Q: The target is a pilin from Fibrobacter: MGPLRNFELKQHKFTTSYVKLQDAYVSESNMIGGWKKIGYVMNTTTNFTYAGDTEDGTVAVTVGKTDAWNATSNVALNDCAIGTKWQLDVAGATNGNSVTYTATTPNCGEALTPTFSKIGK

The starting binder is a nanobody: QVQLQESGGGLVQAGGSLRLSCAASGRTDSINVMGWFRQAPGKEREFVATILWSDGSTYYTDSVKGRFTISRDNAKNTVYLQMNSLKPDDTAVYYCAALVIITESSGRTYADFYWGQGTQVTVSS

Structure prediction before any mutation:
């Protein structure tokens, strides 16, 4: 599983970069920003389509953003079909001036990347 | 929206050949992957072959490698599945599929499949 383990490490790194930039933007602005607003860049690759809240809009932290970052496989991965998904949601924290992240694998992806659900925890 | 129109299915004897076509129309600039899935009676829909729009890379399920070839015509937004050396086990409804980027009014984007209506392929012994 060398290639798949390398994939898991890369996906975790990419979402961690998003979280760092979004946390910084929230700290400076008290808003949630789209990718362009927070300075996050991630391009679709041969193996994965990356998408989410890609533009430069902002919302209050109390509003949140569902599916602010996502990945979808363009290829089959082990027993998981093309279209395997990873999703990250952003919501206001209970203190009202920071955000928390919920990482989900809506279909097959939990078996591929069991550490993804730990993002932002 | 993306619309997918399949053609080329039919009845063929074992060892024969068929060529399936799938034309995409609508917002085709959002297509990342096109390909074919199939569903035999009583079975789940299974992956057959895909072609990546960005670089033309192809992927096949093991049972069709060496017999089926997926190709594309970028000018027509069309993919083809050339099916050679057909076996009765290839009998199924073949579905064209496209993995596309969807943009909601909220600005949320994600990838998901659009599906054709399916075309029957029947391989008799």
């Amino acid at each position: 599983m060398g290639p798949l383990r390398n994939f898991e490490l890369k996906q975790h790194k990419f979402t961690t970069s998003y979280v760092k930039l979004q946390d910084a933007y929230v700290s400076e602005s008290n808003m949630i920003g789209g990718w362009k607003k927070i300075g996050y860049v991630m391009n679709t690759t041969t193996n994965f389509t990356y998408a989410g809240d890609t533009e430069d809009g902002t919302v209050a932290v109390t509003v949140g953003k569902t599916d602010a970052w996502n990945a979808t496989s363009n290829v089959a991965l082990n027993d998981c079909a093309i279209g395997t998904k990873w999703q990250l949601d952003v919501a206001g924290a209970t203190n009202g001036n920071s955000v928390t992240y919920t990482a989900t694998t809506p279909n097959c992806g939990e078996a591929l990347t069991p550490t993804f659900s730990k993002i932002g925890k | 929206q993306v619309q997918l129109q399949e053609s080329g299915g039919g009845l063929v004897q074992a060892g024969g050949s068929l060529r399936l076509s799938c034309a995409a129309s609508g917002r085709t600039d959002s297509i990342n992957v096109m390909g074919w899935f199939r569903q035999a009676p009583g079975k789940e829909r299974e992956f057959v072959a895909t072609i990546l729009w960005s670089d033309g890379s192809t992927y096949y399920t093991d049972s069709v490698k060496g017999r089926f070839t997926i190709s594309r015509d970028n000018a027509k937004n069309t993919v083809y599945l050339q099916m050679n050396s057909l076996k009765p086990d290839d009998t199924a409804v073949y579905y064209c599929a496209a993995l596309v980027i969807i943009t909601e009014s909220s600005g949320r984007t994600y990838a998901d499949f659009y599906w054709g209506q399916g075309t029957q392929v029947t391989v008799s012994s």

Where do they meet?

A: On several target strands and their neighboring loops. The binder's CDR3 reaches target Thr49, Gly52, Asp67, Asn70, Thr72, Ile82, Gly83 and Lys85. CDR1 meets target Thr49 and Asn74, CDR2 meets target Thr46, Val75 and Ile82, and framework Phe47 also rests on that isoleucine. Numbering is sequential along each chain, without an antibody scheme. All structures and changes in binding here are predictions, not measurements.

Q: What does N32R/D55E/T109S do?

A: Binder Asn32 in CDR1 hydrogen-bonds to target Thr49, Asp55 in CDR2 grazes target Thr46, and Thr109 in CDR3 hydrogen-bonds to target Gly52 and Asn70. Predicted affinity increases, making this candidate the current lead. Arg32 loses its hydrogen bond, Ser109 preserves threonine's bonds, and Glu55 packs against and hydrogen-bonds to target Thr46. Glutamate's longer reach may help, though no substitution is isolated.

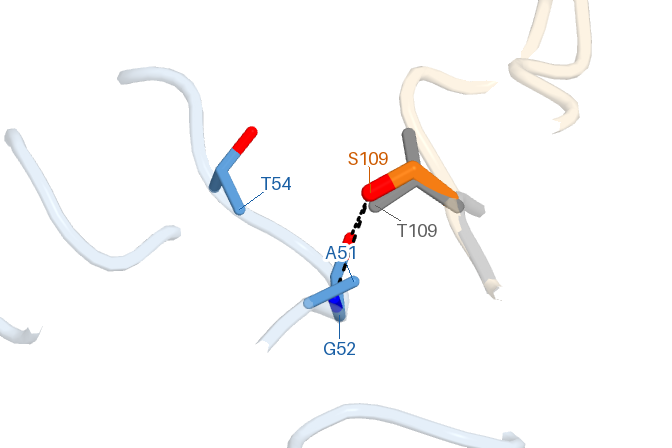
T109S, with the old side chain gray, the new one orange, and target Ala51, Gly52 and Thr54 blue. Here and below, any dashes link polar atoms that lie close in one sampled model; only those that persist from model to model count as bonds in the text.

Q: How about S106T/S109Y/F113Y, all in CDR3?

A: Binder Ser106 has no lasting contact, Ser109 bonds to target Gly52 through both backbone and hydroxyl, and Phe113 lies against target Ile82 and Gly83. This candidate is expected to be a far weaker binder. No reliable pose emerges, but tyrosine may be too large for serine's place beside the target backbone.

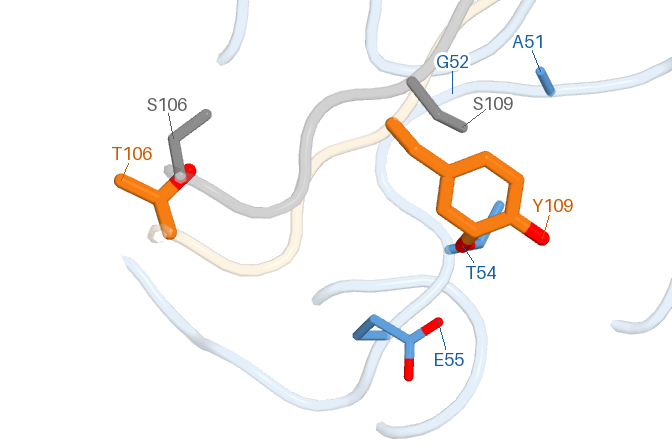
S109Y and S106T, shown with target Ala51, Gly52, Thr54 and Glu55.

Q: And S109V/Y110R?

A: Binder Ser109 bonds to target Gly52 and Asn70, while Tyr110 brushes target Ala51, Asp67, Asn70 and Lys85. Predicted affinity decreases sharply, and the binder cannot be placed with confidence. Valine lacks the bonding hydroxyl, and arginine could be repelled by target Lys85; either might contribute.

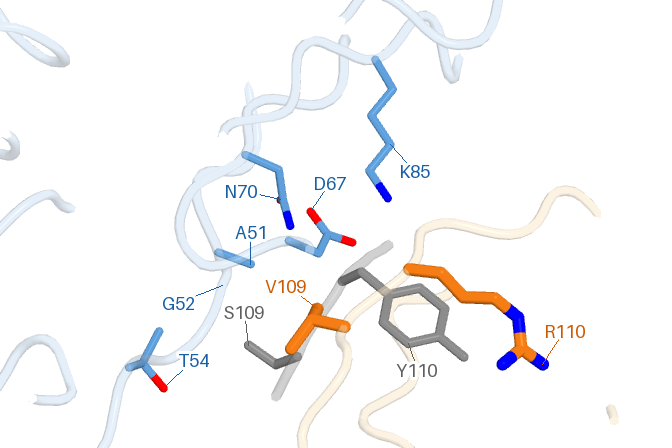
S109V/Y110R with target Ala51, Gly52, Asp67, Asn70 and Lys85.

Q: What happens with S109V/A111P?

A: Alongside binder Ser109 and its hydrogen bonds, this changes Ala111, which sits against target Thr72. The pair is expected to reduce affinity greatly. There is no dependable structure, but besides the lost hydroxyl, proline removes a backbone NH and may distort CDR3.

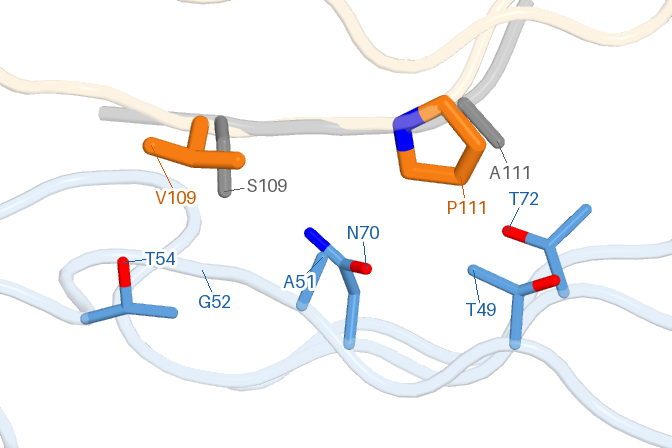
S109V/A111P with target Thr49, Gly52, Asn70 and Thr72.

Q: What about R32D/S106E?

A: Binder Arg32 only skims target Thr49, and Ser106 has no regular partner. A much weaker binder is predicted, with no trustworthy pose. Both substitutions make the binder more negative, perhaps unfavorably near target Asp53 and Asp67, but the sparse contacts do not explain the loss.

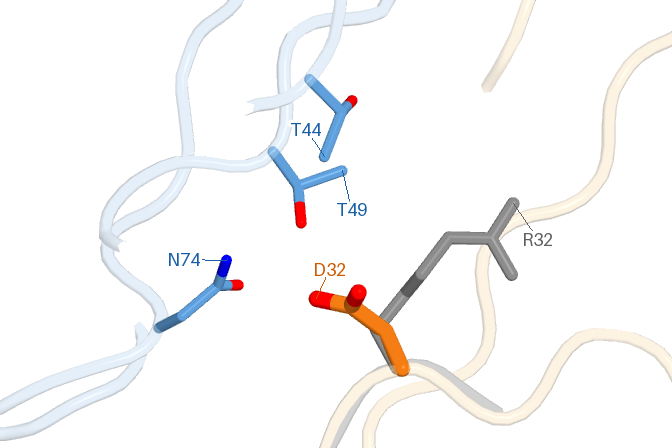
R32D laid onto the current lead's pose, with target Thr44, Thr49 and Asn74.

Q: How does G107N/S109N/A111S fare?

A: Binder Gly107 lightly touches target Gly52, Asp53 and Thr54; Ser109 bonds to target Gly52 and Asn70; Ala111 meets target Thr72. Predicted affinity decreases, and the pose changes. Asn107 now hydrogen-bonds to target Val63 and Thr66, Asn109 to target Thr66, and Ser111 to target Asp67, Asn70 and Lys85. These new bonds apparently do not make up for the original arrangement.

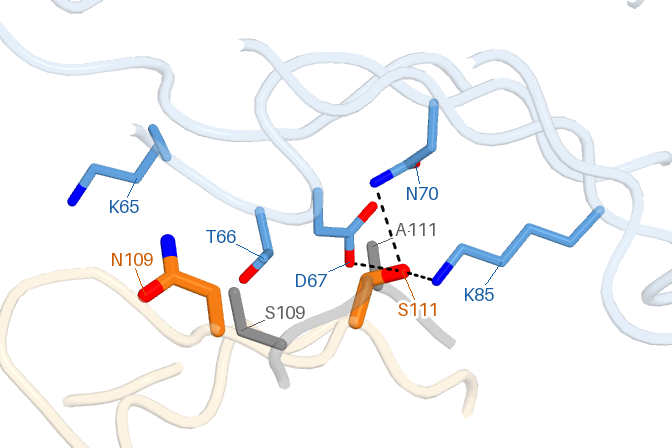
S109N and A111S, with the old binder laid onto the new pose, beside target Thr66, Asp67, Asn70 and Lys85.

Q: What comes of L52I/S54I in CDR2?

A: Binder Leu52 rests against target Thr46 and Asn74, while Ser54 makes no persistent contact. These substitutions are expected to enhance affinity, and the candidate becomes the current lead. Ile52 keeps the same partners and Ile54 gains none, so the contacts leave the improvement unexplained.

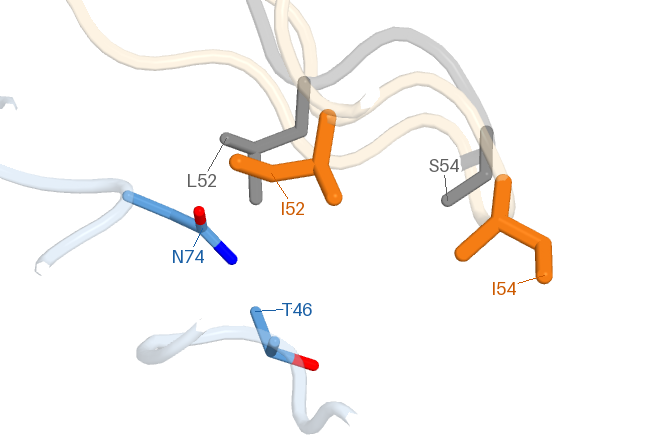
L52I/S54I with target Thr46 and Asn74.

Q: And A111L/F113Y?

A: Binder Ala111 contacts target Thr72, and Phe113 contacts target Ile82. Predicted affinity decreases steeply, without a reliable pose. Leucine may crowd the target strand, or tyrosine's hydroxyl may be poorly accommodated beside the nonpolar isoleucine.

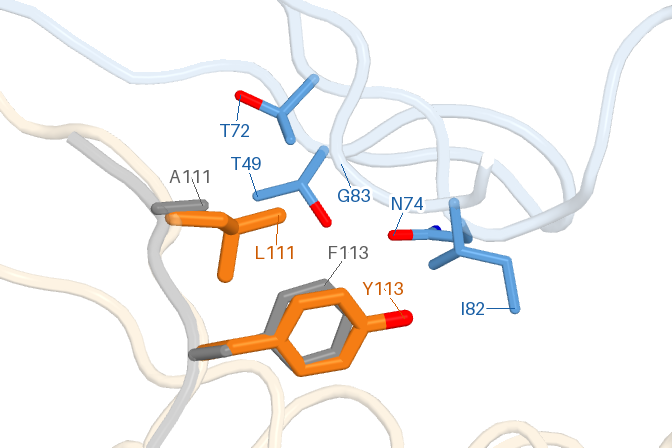
A111L/F113Y laid onto the current lead's pose, with target Thr49, Thr72, Ile82 and Gly83.

Q: What does V33E/G107T do?

A: Binder Val33 in CDR1 leans on target Asn74, and Gly107 grazes target Gly52 and Asp53. This is expected to be a much weaker binder, and its placement is uncertain. Partly burying a charge at position 33 could be costly, as could losing glycine's backbone freedom.

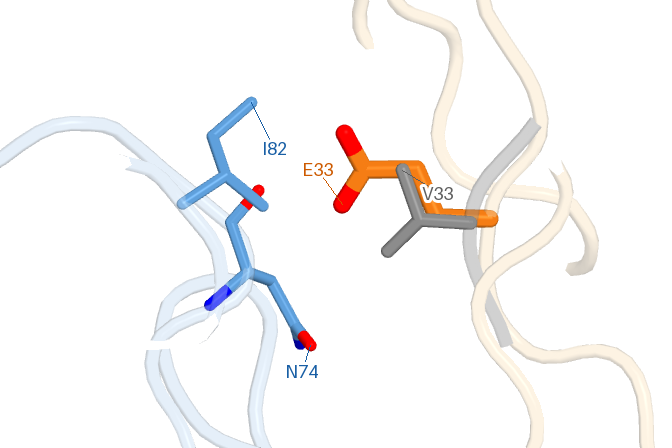
V33E laid onto the current lead's pose, with target Asn74 and Ile82.

Q: How about V33I/R108K?

A: Binder Val33 meets target Asn74. Arg108 in CDR3 packs against target Asp67 and forms a salt bridge with it, despite the nearby positive charge of target Lys85. A large decrease in affinity is predicted. Ile33 retains its contact, while Lys108 hydrogen-bonds to target Thr66 and still touches Asp67, but without the salt bridge. That loss is a plausible cause, although isoleucine's extra bulk may also matter. Keeping a charge does not guarantee keeping its interaction.

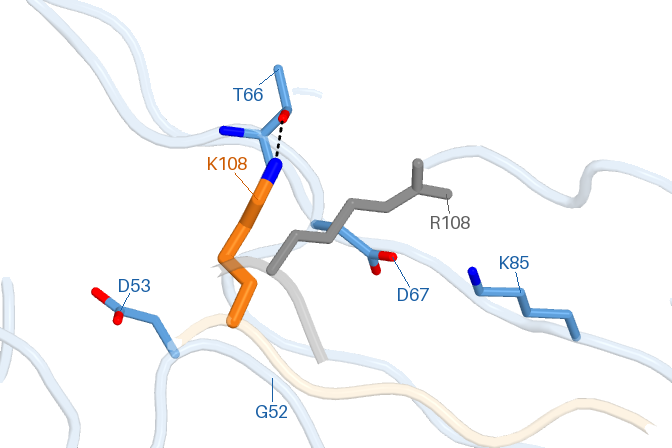
R108K with target Thr66, Asp67 and Lys85.

Q: What happens with I52L/I101L?

A: Binder Ile52 lies against target Thr46 and Asn74, and Ile101 in CDR3 against target Thr49. This candidate is expected to be a stronger binder and becomes the current lead. The restored Leu52 also reaches target Val75, Leu101 only brushes target Thr49 and Ala51, and binder Glu55 loses its hydrogen bond to target Thr46. Added nonpolar packing may help, but swaps at position 52 accompany gains in both directions, so leucine alone cannot take credit.

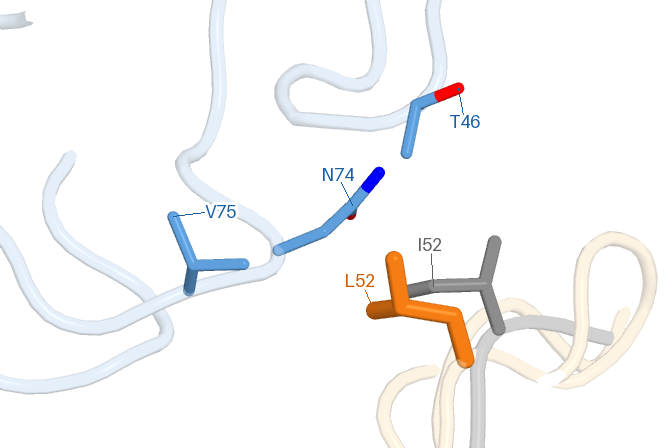
I52L with target Thr46, Asn74 and Val75.

Q: And Y59L/F113M?

A: Binder Tyr59 in CDR2 covers target Val75, and Phe113 covers target Ile82. The substitutions are expected to reduce affinity. Both replacements keep those partners, and binder Leu99 gains contact with target Asn74. Broad, rigid aromatic rings may fit these nonpolar residues better than aliphatic chains do.

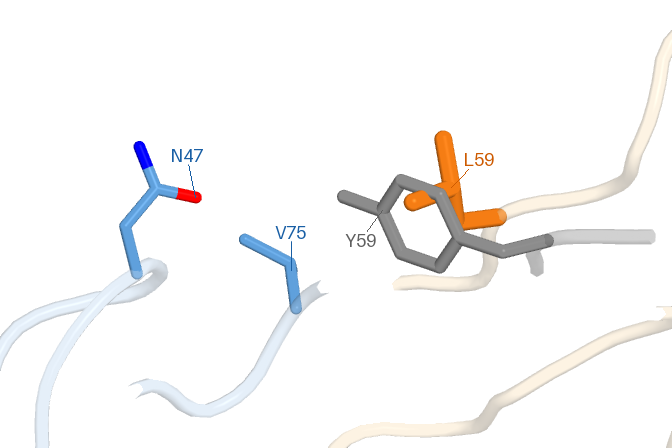
Y59L with target Asn47 and Val75.

Q: What about V33Q/A111Y?

A: Binder Val33 touches target Asn74, and Ala111 nestles against target Thr49 and Thr72. Predicted affinity decreases greatly. No convincing pose is available, but tyrosine probably needs more room than alanine's site offers, and glutamine puts a longer, polar chain in place of compact valine.

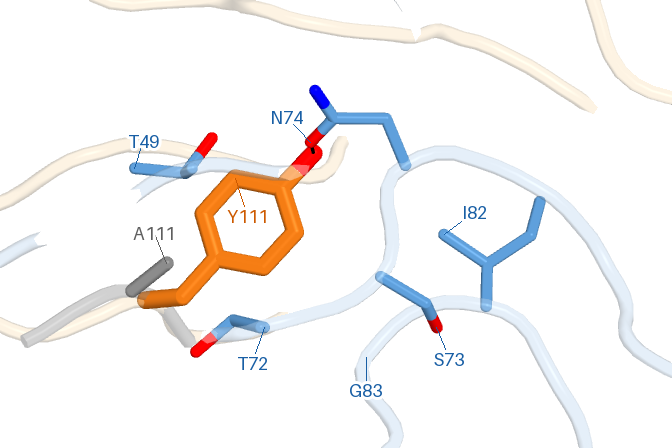
A111Y with target Thr49, Thr72, Asn74 and Ile82.

Q: How does R32V/L52M/G107T fare?

A: Binder Arg32 skims target Thr49 and Asn74; Leu52 packs against target Thr46, Asn74 and Val75; Gly107 grazes target Gly52, Asp53 and Thr54. The prediction is a far weaker binder. Val32 keeps the light contacts, Met52 loses target Val75, and Thr107 brushes target Lys65 instead of Thr54. Binder Leu99 gains target Asn74. Since an earlier lead also lacks the contact between position 52 and target Val75, replacing the flexible glycine may matter more, though this is not isolated.

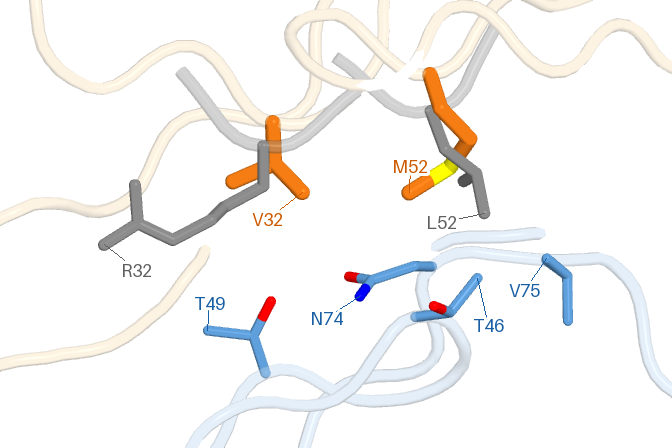
L52M and R32V with target Thr46, Thr49, Asn74 and Val75.

Q: What does S109V/A111P do on the current lead?

A: Here binder Ser109 still bonds to target Gly52 and Asn70, and Ala111 meets target Thr49 and Thr72. Once again, predicted affinity decreases sharply and the pose is unresolved. The intervening substitutions apparently cannot offset a missing hydroxyl, a constrained backbone, or both.

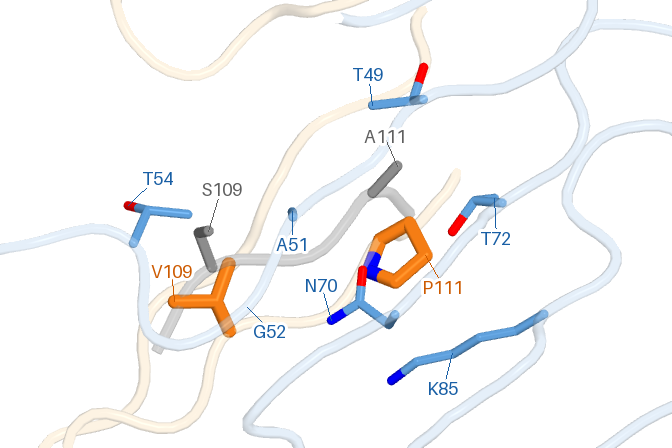
S109V/A111P with target Thr49, Gly52, Asn70, Thr72 and Lys85.

Q: And Y59W/F113T?

A: Binder Tyr59 rests on target Val75, and Phe113 on target Ile82. This candidate is expected to be a weaker binder. Trp59 has no stable contact, while Thr113 touches target Ile82 and hydrogen-bonds to its backbone. In the binder framework, Phe37 gains target Ala81 and Ile82, and Phe47 gains target Ala76. These additions seem insufficient to replace the original aromatic packing.

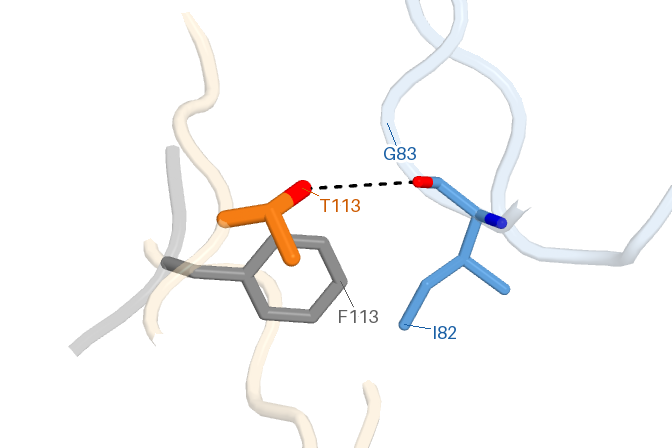
F113T with target Ile82 and Gly83.

Q: What comes of T50I/L99N/F113Y?

A: Binder Thr50 in CDR2 grazes target Ile82, Leu99 in CDR3 packs against target Thr72 and Ile82, and Phe113 meets that same isoleucine. The combination is expected to reduce affinity severely, leaving no credible pose. Asparagine and tyrosine bring polar groups into a nonpolar cluster, which may disrupt it, and Ile50 could crowd it.

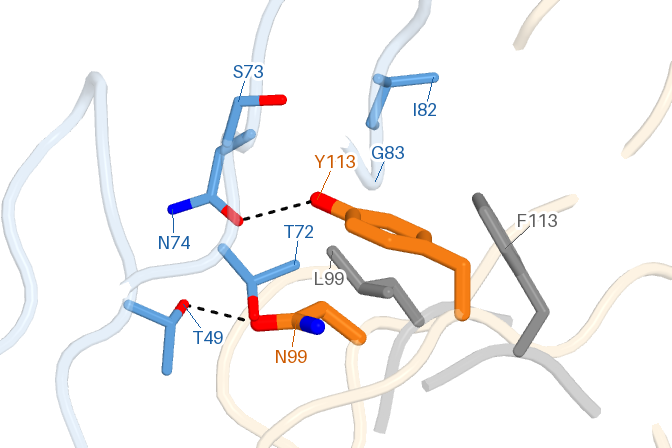
L99N and F113Y with target Thr72, Asn74, Ile82 and Gly83.

Q: Which design comes out best overall?

A: The lead produced by I52L/I101L, which carries N32R/S54I/D55E/I101L/T109S relative to the start: QVQLQESGGGLVQAGGSLRLSCAASGRTDSIRVMGWFRQAPGKEREFVATILWIEGSTYYTDSVKGRFTISRDNAKNTVYLQMNSLKPDDTAVYYCAALVLITESSGRSYADFYWGQGTQVTVSS

Its predicted affinity is far higher than the starting design's, and its interface is modelled with moderate confidence.

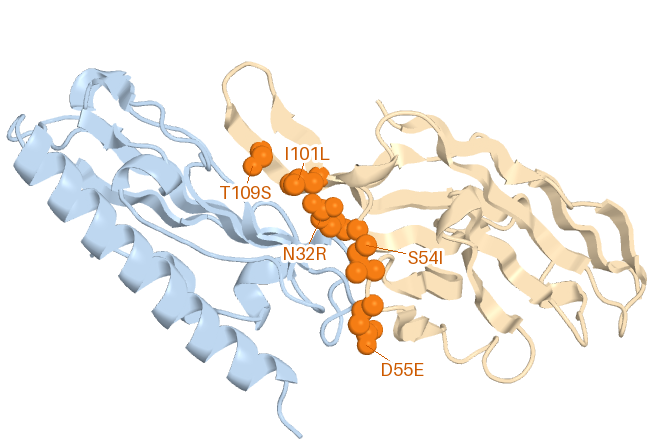
The final complex, with the target pale blue, the binder pale orange, and side chains that differ from the start as orange spheres.

Q: What does this target want from a binder?

A: The predictions favor a CDR3 with closely fitted polar contacts: Arg108 for the salt bridge to target Asp67, and a small hydroxyl residue, serine or threonine, at 109, bonding to target Gly52 and, through its backbone, Asn70. They also favor little Ala111 against target Thr49 and Thr72, and flexible Gly107.

Around these, they favor nonpolar packing: binder Leu99 and Phe113 on target Ile82, Tyr59 on target Val75, Val33 on target Asn74, and leucine or isoleucine at 52 against target Thr46 and Asn74. Binder Glu55 adds contact with target Thr46.

They disfavor candidates that put bulk or proline at binder position 111, give up the small hydroxyl residue at 109, replace Val33, Gly107 or Arg108, or add polar groups around target Ile82. Because every candidate combines substitutions, these preferences for individual positions remain inferences.